# Fitting a nanobody to the tRNA pseudouridine synthase TruC

How does a binder grip a surface where positive and negative charges lie side by side, with only modest patches of hydrocarbon among them? That is the problem at this site on tRNA pseudouridine(65) synthase TruC from Bdellovibrionota, whose strands and loops mix glutamates and arginines with leucine, proline and valine. Covering nonpolar groups generally pays, but stripping water from a charge is costly unless it finds a partner.

Target sequence: MLFRILHQSAEFVAVDKPYGVHVHPPEDVRFRISKNENGLAILRDQMGQYVYPVHRLDRSTSGVLLYALSSEAASKLAPLFSERTLEKTYYAIVRGDSKDSGRIDSPLGEEGKTAVGAVTSFEKVSSVELAWPNERFPTSRYSLLRINPETGRYHQIRRHLRRENHPIIGDTQHGDGLHNRLWRAEIGRPYLFLKCYSMGFTNPFDGKPLVIRSSWNSEWMRAFDRFGVCPRNGHRPFAR

Starting nanobody: EVQLVESGGGLVQAGGSLRLSCVASGIIFSSRMMAWYRQPPGNERDWVATILYGYTYYADSVKGRFTVSRDNAKNTLYLQMNSLEPEDTATYYCWDFRNEIWGQGTLVTVSS

Folding the sequences together gives this model.
Amino acid sequence: MLFRILHQSAEFVAVDKPYGVHVHPPEDVRFRISKNENGLAILRDQMGQYVYPVHRLDRSTSGVLLYALSSEAASKLAPLFSERTLEKTYYAIVRGDSKDSGRIDSPLGEEGKTAVGAVTSFEKVSSVELAWPNERFPTSRYSLLRINPETGRYHQIRRHLRRENHPIIGDTQHGDGLHNRLWRAEIGRPYLFLKCYSMGFTNPFDGKPLVIRSSWNSEWMRAFDRFGVCPRNGHRPFAR
Amino acid sequence: EVQLVESGGGLVQAGGSLRLSCVASGIIFSSRMMAWYRQPPGNERDWVATILYGYTYYADSVKGRFTVSRDNAKNTLYLQMNSLEPEDTATYYCWDFRNEIWGQGTLVTVSS
């Protein structure tokens, strides 16, 4: 497979990561993954040179992903992700009719460790009530959210939205199996409806602002039809 | 809906100062990447300054003369322009990277 290249310079490349691709292979060889699930292997072969991971997305999360093209470039890019010097905009489809906006400031922890600060903000782009019967009601409600995390903890957006009773559609770890099945029945197998749509930062190599944007696949486009919204090129990503 | 409205432009003599404002509605301002651009007559828009959190960045042509800042309580972005030169004559726009929206602009004319 080949990555779609969203941006390329002498120092780094941005790719449009699909669902099911790891940023880099697990270090433990007992958990080896296939080559077409290995983002480093895919991009190295595609570009004919070694590439360096500088941040990560979950295997199931799609969108903008950066790789450095040298160790020197990696050392200048990696601080962007640890120092809160970039703005990431995600989109998600969630169960329920959310409030218009919110800020989730709630620590997240891993097994046996102290929880660390985590902050996720969201705004509702659209909501819909679909004639999709479920166990309790003749209709089901969903929201399309624009999401801006200030931190990057493990599964942060997925866990924060679950805590707000708005699990993401297609999430098999933090989601709602009934509503995942409803979406599968109506538009086909839903992957996780969480995408890192854009990433904005000051480019450390020329000092100028740079914004890198992902694109929408057919599954996202079918979902947008249900919401009665339409993505736009290079501006506000949605219109009615 | 997010809207951006620039003001504070006008006619000023070379060596003078102006302060531009950009009032934003419908956004939380403190964690948002915002910028000033300018469009000289008959030319393309040029980047001037960017602010994200507490970090500020400037084009070489304005470094040391211009200062970008914001007041989160007022949802207002500022550009303080000192030691103005005739080459600074342009329509100045603010830009919200998240919503990808421009304001209508405010004209600055610097006479010699």
């Amino acid at each position: 497979m080949l990555f779609r290249i969203l941006h390329q310079s002498a120092e780094f490349v941005a790719v449009d990561k699909p669902y099911g691709v790891h940023v880099h292979p697990p270090e433990d060889v007992r958990f080896r993954i296939s080559k077409n699930e290995n983002g480093l292997a895919i991009l190295r072969d595609q570009m004919g040179q070694y590439v360096y991971p500088v941040h990560r997305l979950d295997r199931s999360t799609s969108g903008v992903l950066l790789y450095a093209l040298s160790s020197e470039a990696a050392s200048k890019l990696a601080p962007l992700f640890s120092e809160r010097t970039l703005e990431k905009t995600y989109y998600a489809i969630v169960r329920g009719d959310s409030k218009d906006s919110g800020r989730i400031d709630s620590p997240l922890g891993e097994e046996g460790k102290t929880a660390v600060g985590a902050v996720t903000s969201f705004e509702k782009v659209s909501s819909v009530e679909l004639a999709w019967p479920n166990e309790r009601f003749p209709t089901s409600r969903y929201s399309l959210l624009r999401i801006n995390p200030e931190t990057g903890r493990y599964h942060q957006i997925r866990r924060h939205l679950r805590r707000e009773n708005h699990p993401i559609i297609g999430d098999t770890q933090h989601g709602d199996g009934l509503h995942n099945r409803l979406w599968r029945a109506e538009i086909g197998r839903p992957y996780l409806f969480l995408k890192c749509y854009s990433m904005g930062f000051t480019n450390p190599f020329d000092g100028k602002p740079l914004v890198i944007r992902s694109s929408w696949n057919s599954e996202w486009m079918r979902a947008f039809d249900r919401f009665g919204v339409c993505p736009r090129n290079g501006h506000r990503p949605f219109a009615r | 809906e997010v809207q951006l409205v620039e003001s504070g432009g006008g006619l000023v003599q070379a060596g003078g100062s102006l302060r531009l404002s950009c009032v934003a509605s419908g956004i939380i301002f403190s964690s948002r990447m915002m910028a000033w651009y300018r469009q000289p007559p008959g030319n393309e828009r040029d980047w001037v300054a960017t602010i994200l959190y507490g970090y500020t960045y400037y084009a070489d042509s304005v470094k040391g003369r211009f200062t970008v800042s914001r007041d989160n309580a007022k949802n207002t972005l500022y550009l303080q322009m000192n030691s103005l030169e005739p080459e600074d004559t342009a329509t100045y726009y603010c830009w919200d990277f998240r919503n990808e929206i421009w304001g209508q602009g405010t004209l600055v004319t610097v006479s010699s």

Numbering runs sequentially along each chain and follows no antibody scheme. All structures and outcomes here are computed, by predicting each complex and assessing its interface, and none is measured. Each candidate is made from, and compared with, the best design so far, the incumbent.

## Phenylalanine in place of Tyr55

What happens when this CDR2 tyrosine loses its hydroxyl? The candidate underperforms in silico, so tyrosine stays. Tyr55 rests against the target's Thr85, but the phenylalanine version yields no trustworthy model of the complex, so contacts cannot explain the loss.

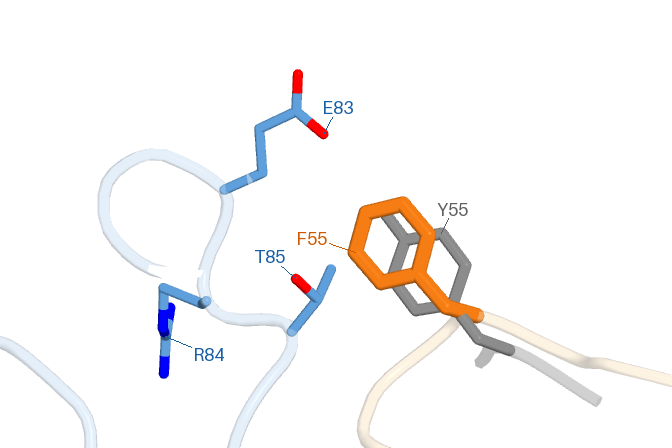
Phenylalanine (orange) in place of Tyr55 (gray), with the target's Glu83, Arg84 and Thr85 in blue. In every panel, a dashed line is a polar contact in that particular model; some don't hold up in repeat predictions, and the text doesn't count them.

## Tyrosine in place of Arg32

And if CDR1 trades a positive charge for an aromatic ring? This candidate is expected to be a far stronger binder, and it becomes the incumbent. Arg32 forms a salt bridge with the target's Glu123, whereas tyrosine lies against the target's Asn148.

Meanwhile the binder's Arg98 switches its salt bridge from the target's Glu87 to Glu123, and its packing from the target's Asn148 to Arg146, despite the like charge. The gain may come from both the ring's fit and this rearrangement.

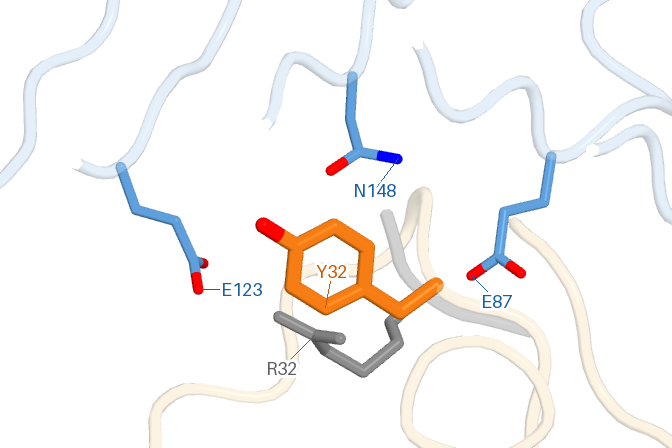
Tyrosine in place of Arg32, with the target's Glu87, Glu123 and Asn148.

## Histidine in place of Tyr57

How does a smaller ring fare at this CDR2 position? It outperforms the incumbent in silico and is carried forward alongside Tyr32. Both rings sit against the target's Thr202. Compact, polar histidine may suit a threonine neighbour, but the unchanged contact leaves the reason open.

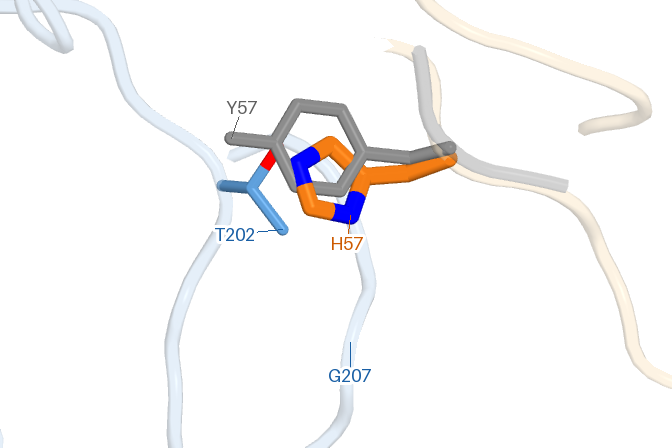
Histidine in place of Tyr57, with the target's Thr202 and Gly207.

## Tryptophan in place of Tyr53

What about a larger ring elsewhere in CDR2? The result is expected to be a far weaker binder and is set aside. Tryptophan keeps tyrosine's contact with the target's Arg84 and also reaches Glu150. However, the binder's Ser31 loses that glutamate, and its Met33 trades packing on the target's Glu87 for Pro209. The added bulk may win its contact at its neighbours' expense.

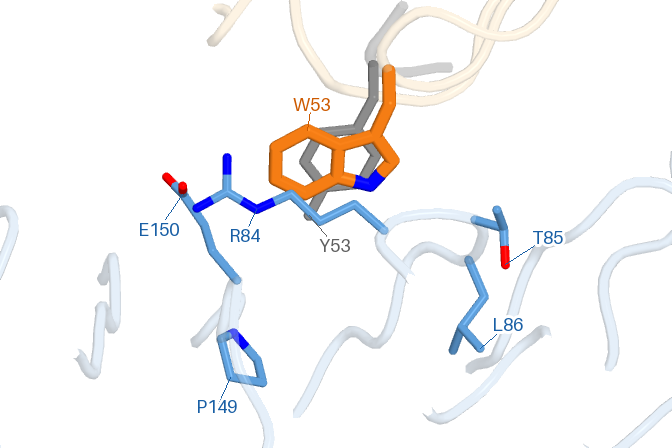
Tryptophan in place of Tyr53, with target residues including Arg84 and Glu150.

## Serine in place of Tyr32

Can a hydroxyl without a ring serve in CDR1? Serine underperforms by a wide margin in silico, and Tyr32 remains. Packing against the target's Asn148 gives way to a glancing touch on Glu87, while the binder's Arg98 returns its salt bridge from the target's Glu123 to Glu87. This suggests that the ring helps organize the neighbouring charges.

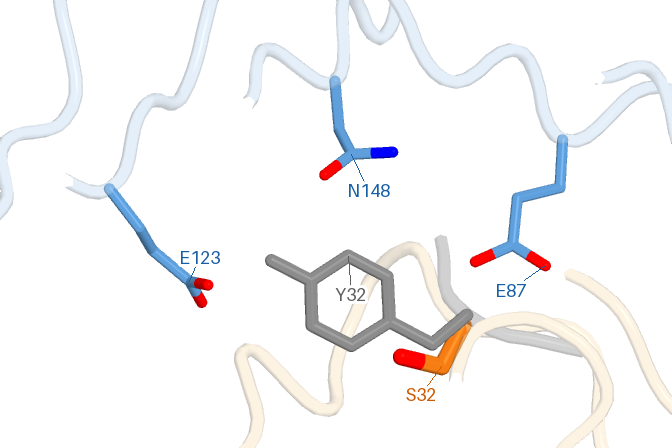
Serine in place of Tyr32, with the target's Glu87, Glu123 and Asn148.

## Tryptophan in place of Phe97

What does a broader aromatic do in CDR3? It is expected to make a weaker binder and is not kept. Phe97 covers the target's nonpolar Pro209 and Val211. Tryptophan also spreads over the target's Gly200, Phe201 and Thr202 and hydrogen-bonds to the backbone of Phe201 and Leu210.

Yet the nanobody shifts, separating its Ser31, Met33 and Trp47 from the target's Glu150, Phe201 and Lys208, respectively. The local gains apparently fail to repay that disturbance.

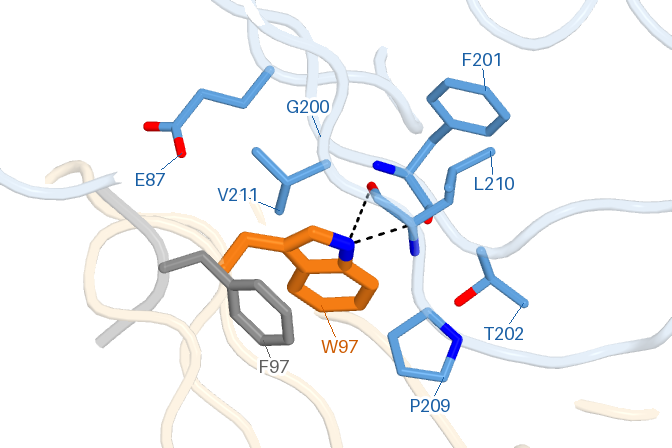
Tryptophan in place of Phe97, with target residues including Phe201, Pro209 and Val211.

## Valine in place of Phe97

Would a small branched side chain suit the same spot? In silico it underperforms heavily, leaving Phe97 in place. Valine still meets the target's Val211 but misses Pro209, which the binder's Met33 picks up. Phenylalanine seems sized to span both residues without displacing the nanobody.

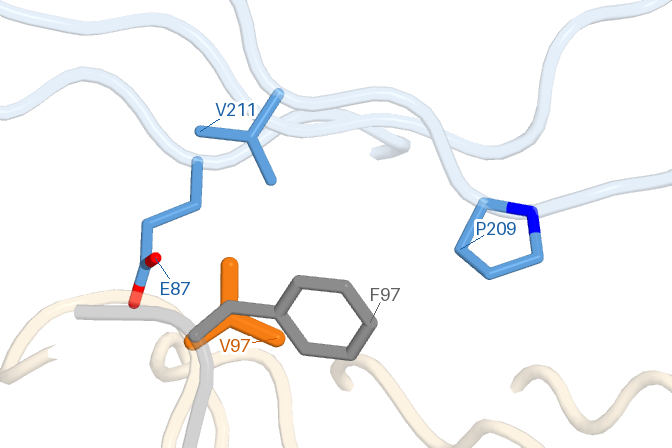
Valine in place of Phe97, with the target's Glu87, Pro209 and Val211.

## Arginine in place of Met33

Suppose this CDR1 methionine gives way to a charge: what follows? The candidate is expected to be a much weaker binder and is dropped. Met33 lies against the target's Glu87, Gly200 and Phe201, and its backbone hydrogen-bonds to Glu87. Arginine keeps all but Gly200 and adds hydrogen bonds to the target's Thr202 and Thr85 backbone.

The nanobody moves, though, and its framework Trp47 leaves the target's Lys208 and Pro209. Satisfying the charged group may require a poorer overall fit.

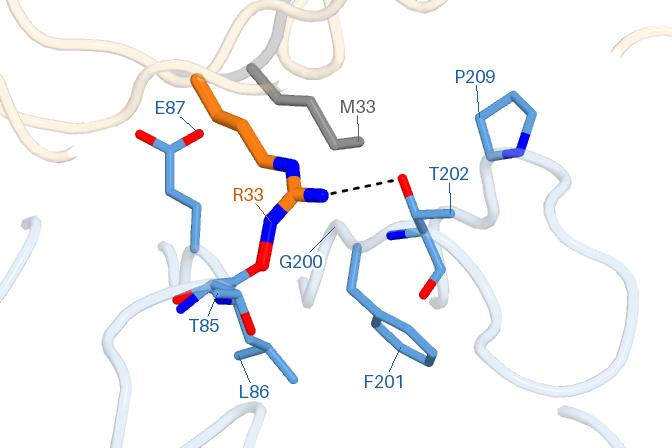
Arginine in place of Met33, with target residues including Thr85, Glu87 and Thr202.

## Aspartate in place of Glu100

Does shortening this CDR3 acid by one carbon matter? The candidate greatly underperforms in silico, so glutamate stays. Both acids form a salt bridge with the target's Arg213, but aspartate no longer packs against that arginine, and packing on the target's His235 replaces a backbone hydrogen bond to it. The binder's Ser31 and Tyr32 also lose their partners. Perhaps the shorter reach strains the wider interface.

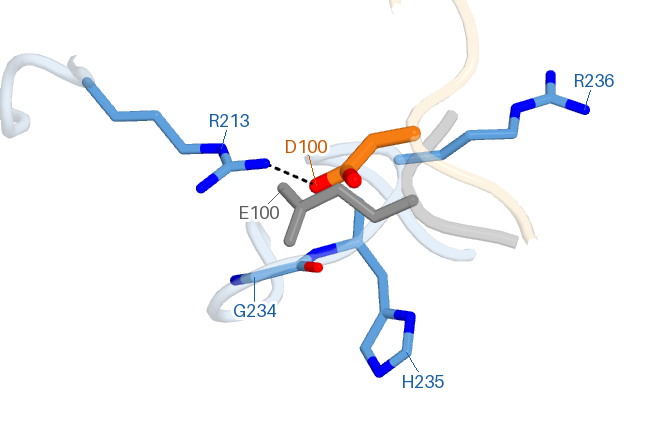
Aspartate in place of Glu100, with target residues including Arg213 and His235.

## Phenylalanine in place of Tyr32

What if this CDR1 ring sheds its hydroxyl? The two designs perform about equally in silico, and the incumbent stands. Where tyrosine packs against the target's Asn148, phenylalanine only grazes it, along with Glu87 and Glu123. Set beside arginine and serine, this suggests that the ring matters more than the hydroxyl.

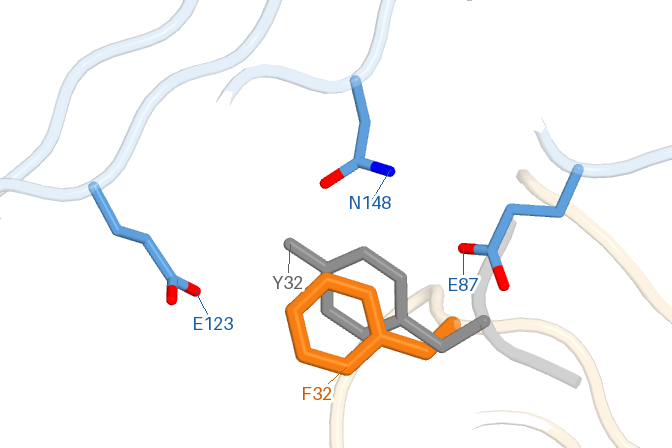
Phenylalanine in place of Tyr32, with the target's Glu87, Glu123 and Asn148.

## Glutamine in place of Ser31

How would a longer polar side chain do next door in CDR1? A far weaker binder is expected, and serine is retained. Ser31 nestles against the target's Glu150, while glutamine finds no lasting partner. A short side chain probably fits this close approach better.

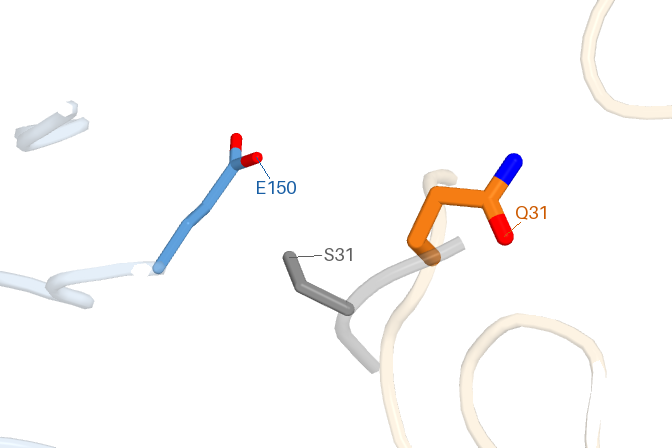
Glutamine in place of Ser31, with the target's Glu150.

## Lysine in place of Arg98

Can one positive residue stand in for another in CDR3? The candidate roughly matches the incumbent in silico, without replacing it. Arg98 packs against the target's Glu87 and Arg146, pairs with Glu123 and hydrogen-bonds to Asn148. Lysine keeps only the proximity to like-charged Arg146.

The nanobody also shifts, and its framework Tyr37 takes over the target's Lys208 and Pro209 from its Trp47, adding a hydrogen bond to the target's Thr202. These gains may offset the losses.

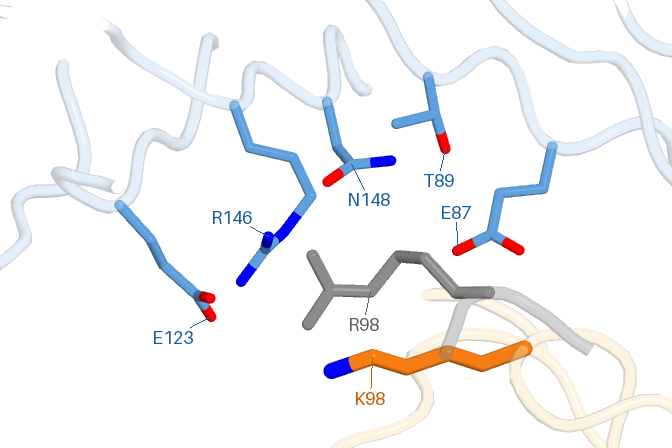
Lysine in place of Arg98, with target residues including Glu123 and Arg146.

## Glycine in place of Leu52

What comes of removing a CDR2 side chain altogether? This candidate underperforms severely in silico and is discarded. Leu52 makes a hydrophobic contact with the target's Leu86, whereas glycine holds nothing steadily. The nanobody resettles, and its Ser31 and Tyr32 lose their contacts. Both lost packing and a looser backbone could contribute.

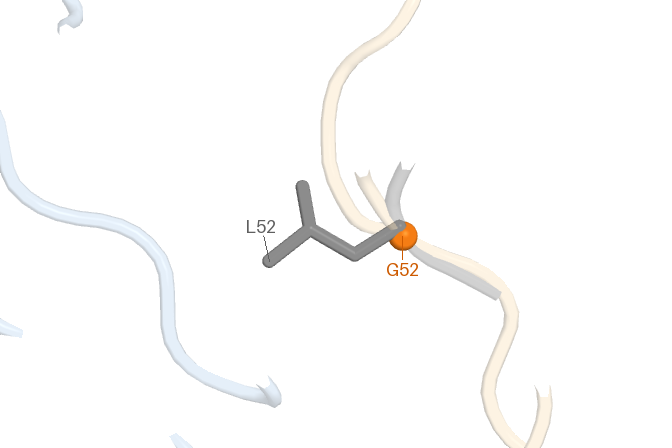
Glycine in place of Leu52, with the old binder overlaid on the new pose and no target residue near enough to draw.

## Leucine in place of Ile101

Does moving a side chain's branch point make a difference in CDR3? Predicted binding is about the same, and isoleucine stays. Ile101 leans on the target's His235, while leucine has no consistent contact, so that packing seems to contribute little.

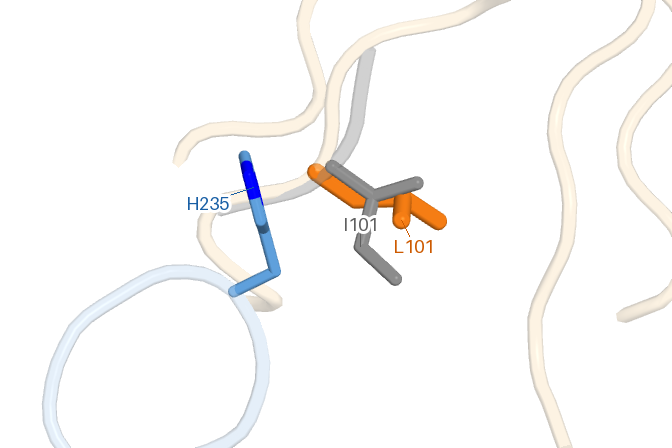
Leucine in place of Ile101, with the target's His235.

## Tyrosine in place of Arg98

Might CDR3 also exchange an arginine for tyrosine? Here the edit is expected to give a much weaker binder, and it is rejected. A neutral ring cannot reproduce the salt bridge to the target's Glu123, but the new complex is too uncertain to show what it does instead.

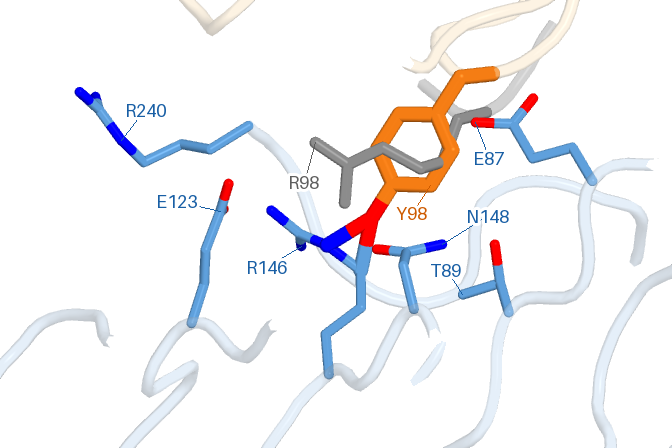
Tyrosine in place of Arg98, with target residues including Glu87, Glu123 and Arg146.

## Asparagine in place of Glu100

How does a neutral amide compare with the CDR3 acid? It underperforms in silico, so Glu100 remains. The salt bridge disappears, asparagine merely brushes the target's Val211 and Arg213, and the nanobody shifts. Since aspartate keeps the charge yet suffers a larger setback, glutamate's length probably matters too.

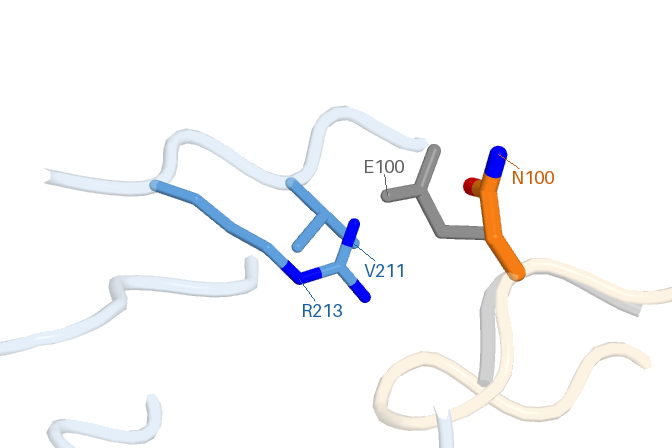
Asparagine in place of Glu100, with the old binder overlaid on the new pose beside the target's Val211 and Arg213.

## Tryptophan in place of Arg98

What of a large ring bearing a hydrogen-bond donor at this CDR3 position? In silico, tryptophan underperforms by a large margin, and arginine stays. No reliable model shows what replaces arginine's contacts with the target's Glu123 and its neighbours. With lysine tolerated and both aromatics disfavoured, a flexible positive side chain seems preferred.

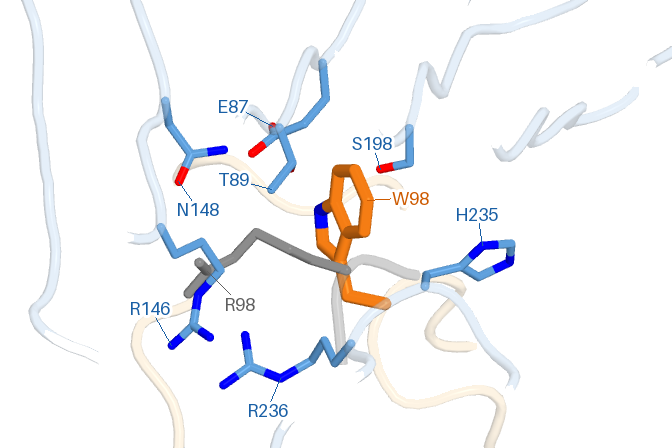
Tryptophan in place of Arg98, with target residues including Glu87, Arg146 and Asn148.

## The design and its lessons

The best design carries tyrosine in place of Arg32 and histidine in place of Tyr57. It is expected to be a far stronger binder than the starting nanobody, and its interface is predicted with confidence.

Final sequence: EVQLVESGGGLVQAGGSLRLSCVASGIIFSSYMMAWYRQPPGNERDWVATILYGYTHYADSVKGRFTVSRDNAKNTLYLQMNSLEPEDTATYYCWDFRNEIWGQGTLVTVSS

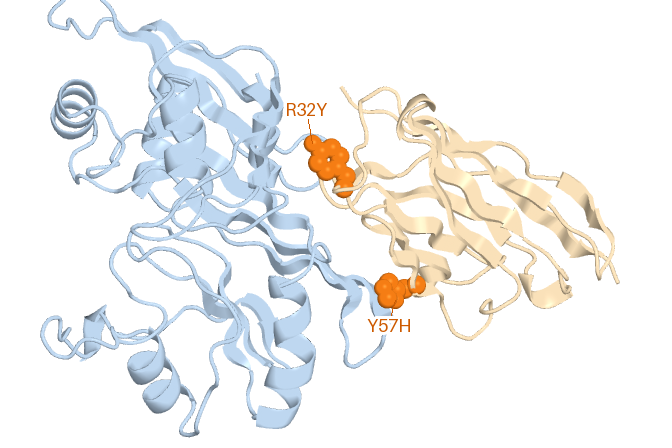
The final complex, with the target pale blue, the binder pale orange and its Tyr32 and His57 side chains as orange spheres.

So what does this target want? In CDR1, the predictions favour a small residue at 31, an aromatic at 32 and methionine at 33. In CDR2, they favour leucine at 52 against the target's Leu86, tyrosines at 53 and 55, and histidine at 57. In CDR3, they favour phenylalanine at 97 across the target's Pro209 and Val211, a flexible positive residue at 98, and glutamate at 100 reaching the target's Arg213, while 101 accepts isoleucine or leucine.

They disfavour arginine at binder positions 32 and 33, tryptophan at 53 and 97, aromatics at 98, and shorter side chains at 52, 97 and 100. In these models, extra contacts at one position are a poor trade when they unseat the rest of the interface.